# Substitutions in a minibinder against a Salmonella ANR family regulator

The target is an ANR family transcriptional regulator from Salmonella: MAGTSDYARNTYRCYAVGARRCEQAGEYEKAAVLWFKASERPCKARSRKWAEDRADFCRHAATGRWSKPDERKRV

The starting binder has 92 residues: SEEERLIRELARIFLAFANGKISESELRRRAGAVLNEIVRAKERQGLDADFNKVAQAVVAEIAKKGVSEDELRRIYFTVYDVIGGYIIANDN

A model of the two together, with the target as the first chain:
């Protein structure tokens, strides 16, 4: 998962790499924290938006109450 | 629009991967090239790409192709993983 060296760098990339790994492992609480930390770092606007959106997704996924986009009946 | 065309191209690439026609590395290479085009198109408009909207649009396009719900679920996670990886690789 995210290592101490990722936090020591304190960069968008380091937090986002860790967040992605946690998300893929199903560790959504950790992923949400790491995506949020990524969103606080200097980064491009589109990167910040992505991190904010993924943090929101991960927070909901951690509670088990969030429905995935495909459950919104999009065709 | 140019963005809509690029979204359809992304959808075709992800479907090719899901159907076993291209490798994961080829998926990331080809999807990355199209994502670059989306970024350039948005930059010409003075805008930033919204990759969550891109991901949602790609999944919606794939859903139109009549894939099974199980396949759509797998493709959903693949789309978000590839786009997320692209964003990380291209943030400087």
């Amino acid at each position: 998962m995210a290592g101490t060296s990722d936090y020591a760098r304190n960069t968008y990339r380091c937090y986002a790499v860790g967040a992605r790994r946690c998300e893929q492992a199903g560790e959504y609480e950790k992923a949400a924290v790491l995506w949020f930390k990524a969103s606080e770092r200097p980064c491009k606007a589109r990167s910040r938006k992505w991190a904010e959106d993924r943090a929101d997704f991960c927070r909901h996924a951690a509670t088990g109450r969030w429905s995935k986009p495909d459950e919104r009946k999009r065709v | 629009s140019e963005e809509e065309r690029l979204i359809r191209e992304l959808a075709r690439i992800f479907l090719a991967f899901a159907n076993g026609k291209i490798s994961e590395s080829e998926l990331r290479r080809r999807a990355g090239a199209v994502l670059n085009e989306i970024v350039r198109a948005k930059e010409r408009q003075g805008l930033d790409a919204d990759f969550n909207k891109v991901a949602q649009a790609v999944v919606a396009e794939i859903a139109k192709k009549g894939v099974s719900e199980d396949e759509l679920r797998r493709i959903y996670f693949t789309v978000y993983d590839v786009i997320g990886g692209y964003i990380i690789a291209n943030d400087n």

The target site is largely helical, with aromatic residues (Tyr12, Trp35, Trp50) among basic ones (Arg20, Arg46, Arg54). The binder meets it mainly through helix 4 and the start of helix 3. All structures and binding effects here are model predictions, not experimental findings. Each variant is compared with the parent, the best design so far, and only improvements are carried forward.

## 1. Ala49Glu

Binder Ala49 sits in a loop and grazes target Arg46. The Ala49Glu variant is predicted to bind about as well as the parent. The pose shifts and binder Asn52 gains a hydrogen bond to target Asp53, but the glutamate hardly reaches Arg46, which may explain why its complementary charge adds little.

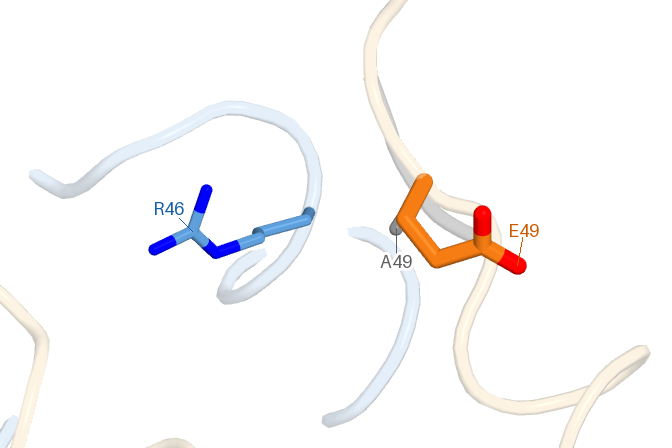
Ala49Glu beside target Arg46, with the old side chain gray, the new one orange and the target residue blue. Dashes in these pictures mark polar contacts in a single prediction; some don't hold up in repeat predictions, and the text doesn't count them.

## 2. Phe51Leu

Binder Phe51, in helix 3, rests against target Arg46 and Trp50. With Phe51Leu, computed binding is judged better, and this variant becomes the parent. Leucine keeps both contacts, while binder Tyr76 and Phe77 reach target Trp66 and binder Ile87 reaches target Tyr12. The smaller side chain may let helix 4 settle closer.

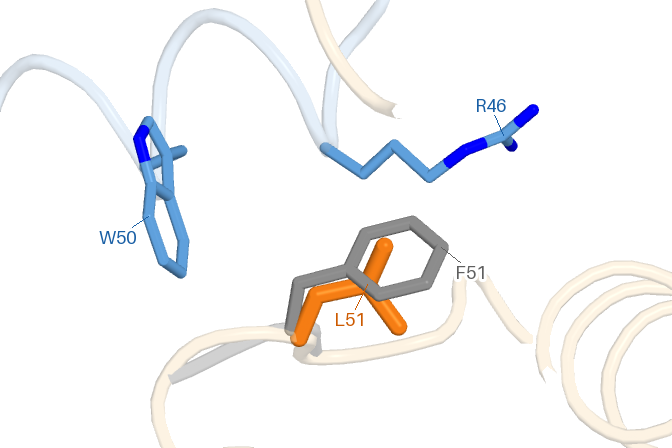
Phe51Leu with target Arg46 and Trp50.

## 3. Asp91Tyr

At the end of helix 4, binder Asp91 touches target Tyr12 and Cys43 and hydrogen-bonds to Ser47 and the Lys44 backbone. Were the binder to take on Asp91Tyr, the expected result would be a large loss of binding. No reliable pose emerges, so the explanation is tentative: the ring may be too bulky for this spot.

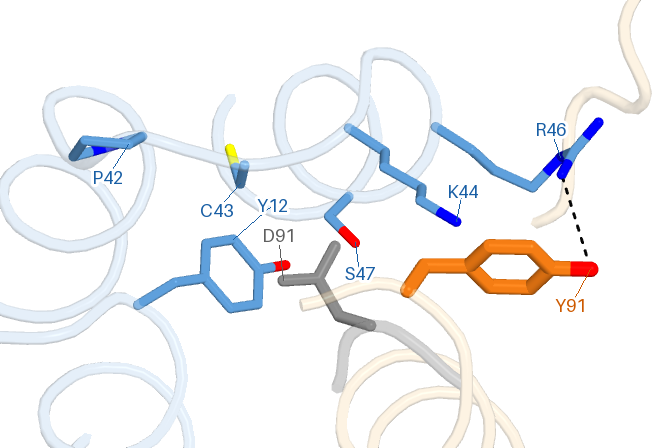
Asp91Tyr near target Tyr12, Cys43, Lys44 and Ser47.

## 4. Leu51Lys

Binder Leu51 lies against target Arg46 and Trp50. Swapping in lysine is predicted to leave a much weaker binder. The complex cannot be modelled confidently, but a positive charge beside target Arg46 is plausibly a poor substitute for hydrophobic packing.

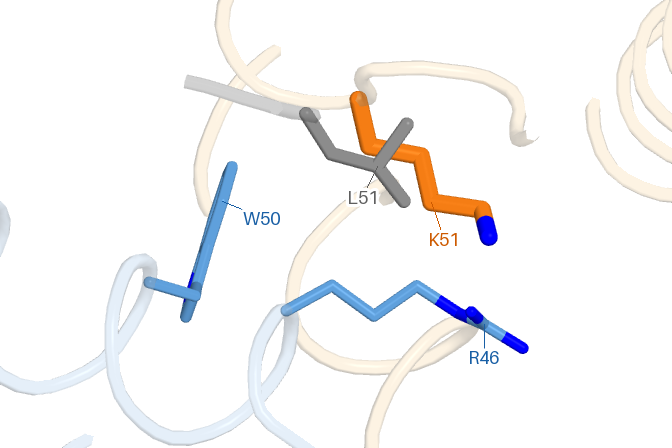
Leu51Lys with target Arg46 and Trp50.

## 5. Tyr80Thr

Binder Tyr80, in helix 4, contacts target Trp50 and Arg54. The Tyr80Thr variant is predicted to be better able to bind, and it becomes the parent. Threonine retains both contacts, and binder Tyr76 gains a hydrogen bond to target Arg54, although binder Phe77 leaves target Trp66. A compact side chain probably fits here with less crowding.

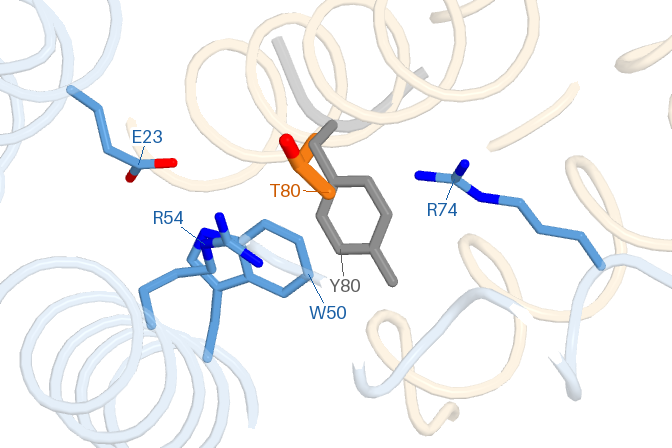
Tyr80Thr near target Trp50 and Arg54.

## 6. Leu51Ile

Leu51Ile moves the branch point of the binder side chain that meets target Arg46 and Trp50. Against the parent, its modelled binding is judged far worse. Both contacts persist, and binder Asn52 even gains a hydrogen bond to target Asp53, so the contacts do not explain the loss. Branching next to the backbone may suit this helical position poorly.

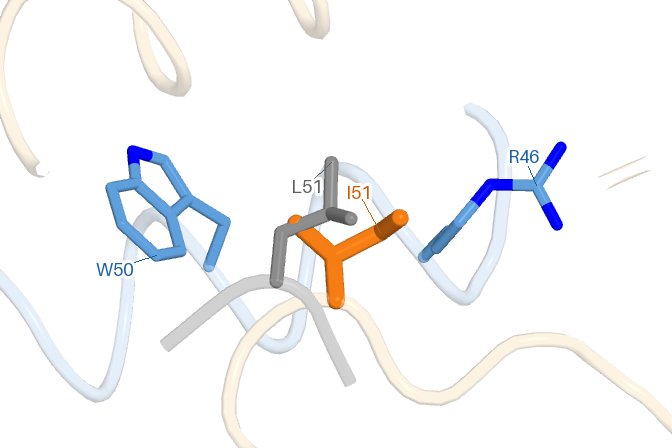
Leu51Ile with target Arg46 and Trp50.

## 7. Asp91Ala

In the current parent, binder Asp91 touches target Cys43 and hydrogen-bonds to Ser47 and the Lys44 backbone. Were the binder to adopt Asp91Ala, predicted binding would hardly change. The pose shifts, and alanine leans on target Tyr12 instead. The lost hydrogen bonds may offer little net benefit, since aspartate must shed water to form them.

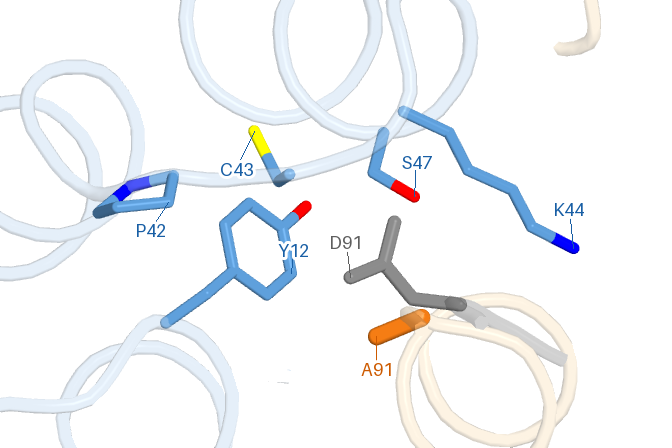
Asp91Ala near target Tyr12, Cys43, Lys44 and Ser47.

## 8. Val39Ile

Binder Val39, in helix 2, touches target Arg46. Swapping in isoleucine is expected to leave a roughly equal binder. That contact remains, and binder Phe77 regains target Trp66. The extra carbon appears to be tolerated without adding useful packing.

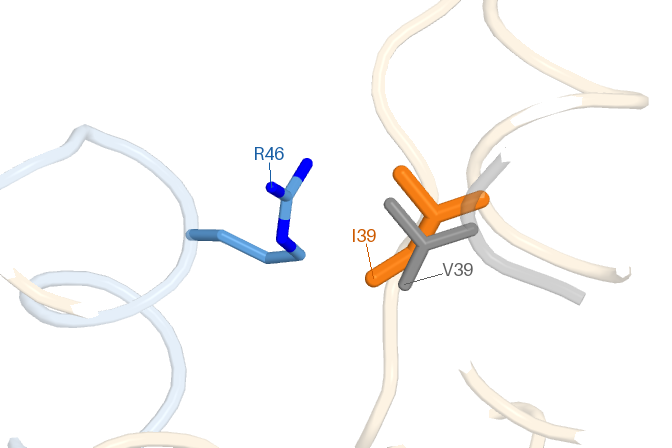
Val39Ile beside target Arg46.

## 9. Thr80Asp

Binder Thr80 sits against target Trp50 and Arg54. The Thr80Asp variant is predicted to be far less able to bind. Aspartate forms a salt bridge with target Arg54, but binder Tyr76 loses its hydrogen bond to that arginine, and binder positions 80 and 51 both lose their packing against target Trp50. The charge pair apparently cannot repay those losses.

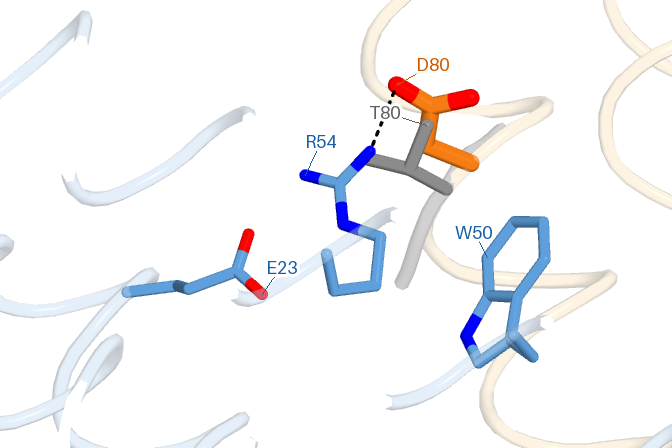
Thr80Asp near target Trp50 and Arg54.

## 10. Gly84Arg

Binder Gly84, in helix 4, only brushes target Arg20 and Trp50. With Gly84Arg, computed binding is judged far worse than the parent's. Arginine reaches target Ala16, Arg20 and Trp35, and the pose shifts. Among the rearrangements, binder Ile88 trades target Ala16 for Tyr12, and binder Asp81 loses a backbone hydrogen bond with target Arg20. Excess bulk and repulsion from that arginine are likely causes.

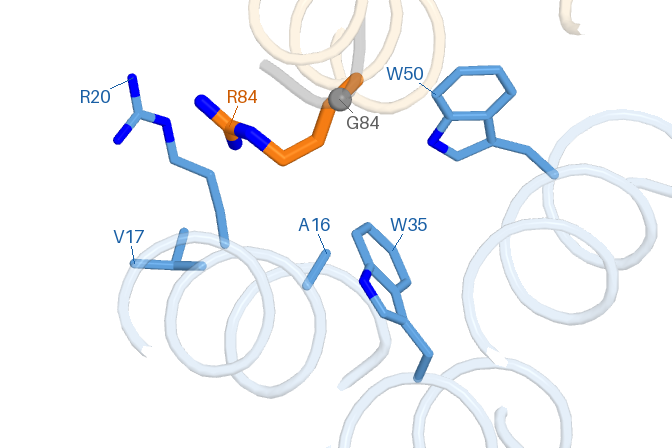
Gly84Arg among target Ala16, Arg20, Trp35 and Trp50.

## 11. Thr80Asn

Thr80Asn places a neutral amide where the binder's threonine meets target Trp50 and Arg54. Were the binder to take it on, the predicted result would be a loss of binding. Asparagine keeps both contacts and adds a hydrogen bond to Arg54, so contacts alone give no explanation. Threonine's methyl group may suit the tryptophan better than a polar amide does.

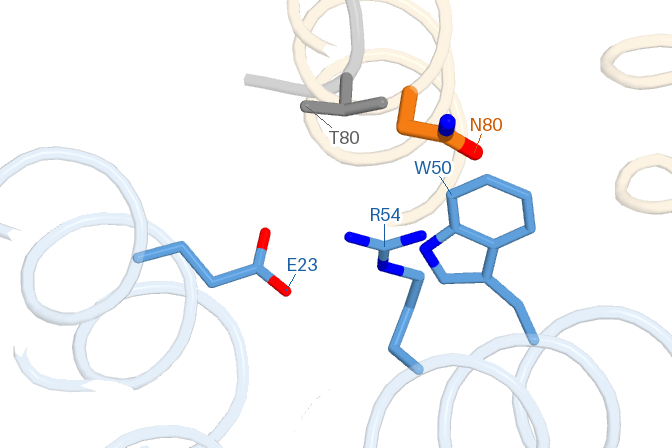
Thr80Asn near target Trp50 and Arg54.

## 12. Gly84Ser

Lacking a side chain, binder Gly84 makes scant contact with target Arg20 and Trp50. Swapping in serine is predicted to give a much stronger binder, which becomes the parent. Serine nestles against target Arg20 and Trp35 and hydrogen-bonds to Trp50, although binder Asp81 loses its backbone hydrogen bond with target Arg20. It probably fills a small gap without adding charge, and may also steady the helix.

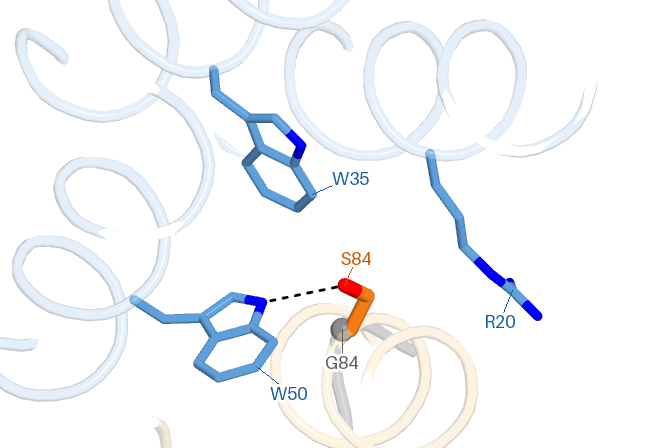
Gly84Ser among target Arg20, Trp35 and Trp50.

## 13. Asn92Gln

Asn92, the binder's C-terminal residue, skims target Arg13. The Asn92Gln variant is expected to be about as able to bind as the parent. Glutamine makes only glancing contact with target Arg13 and Lys44, probably too little to matter.

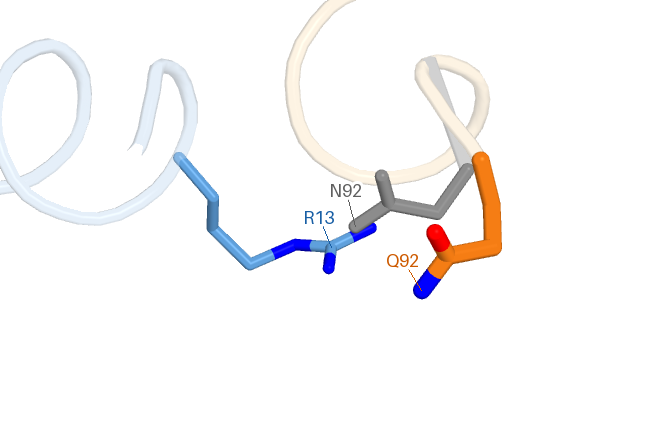
Asn92Gln beside target Arg13.

## 14. Ile87Val

Binder Ile87, in helix 4, packs against target Tyr12, Arg46, Ser47 and Trp50. With Ile87Val, modelled binding is judged roughly equivalent. Valine keeps all of these contacts except Arg46, suggesting that the shorter side chain still supplies the useful packing.

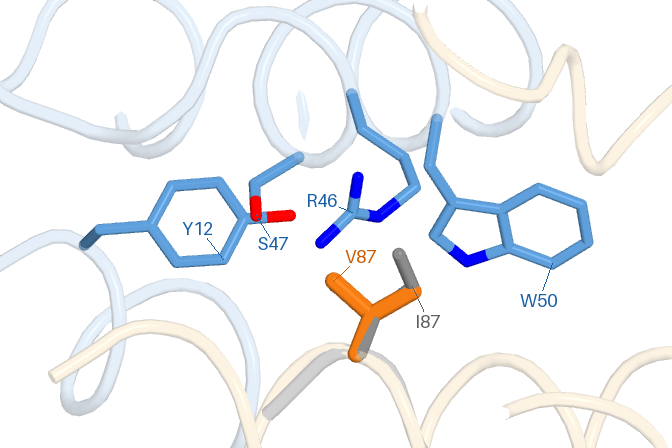
Ile87Val among target Tyr12, Arg46, Ser47 and Trp50.

## 15. Phe77Tyr

Binder Phe77, also in helix 4, now rests on target Phe57. Were the binder to take on Phe77Tyr, predicted binding would be essentially unchanged. Tyrosine makes the same aromatic contact, and its hydroxyl appears to find no partner.

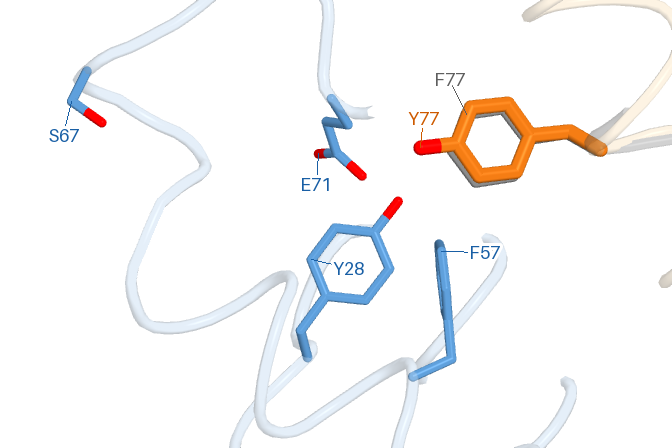
Phe77Tyr near target Tyr28 and Phe57.

## 16. Leu72Phe

Binder Leu72, early in helix 4, touches target Lys68. Swapping in phenylalanine is expected to leave an about equally good binder. The ring makes no consistent contact with the target, which suggests that the original contact contributes little.

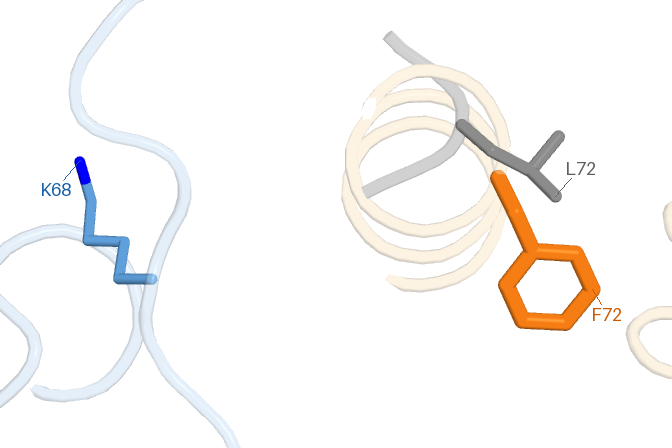
Leu72Phe beside target Lys68.

## What this target wants from a binder

The best design carries Phe51Leu, Tyr80Thr and Gly84Ser, and is predicted to bind far better than the start: SEEERLIRELARIFLAFANGKISESELRRRAGAVLNEIVRAKERQGLDADLNKVAQAVVAEIAKKGVSEDELRRIYFTVTDVISGYIIANDN

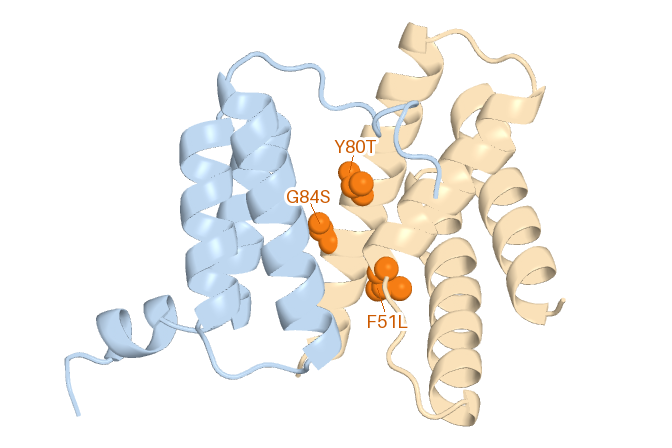
The final complex, with the target pale blue, the binder pale orange and the side chains that differ from the start as orange spheres.

The predictions favor a close fit around target Trp50, which binder positions 51, 80 and 84 all touch. At 51 they favor leucine over phenylalanine, and strongly over isoleucine or lysine. At 80 they favor compact, partly nonpolar threonine over tyrosine, asparagine and aspartate. At 84 they favor serine, small and able to hydrogen-bond, over glycine or arginine.

Around this core, binder Ile83, Ile87 and Ile88 supply hydrophobic packing, with valine tolerated at 87. Binder Glu43, Asp50 and Asp81 form modelled salt bridges with target Arg46, Lys49 and Arg20, respectively, though no variant tests them directly. The substitutions tried at binder positions 39, 49, 72, 77 and 92 make little predicted difference.

The predictions argue against positive charge at binder positions 51 and 84, beside the target's arginines, and against a bulky ring at 91, where aspartate or alanine serves. They also favor preserving the fit around target Trp50 over gaining a salt bridge at its expense.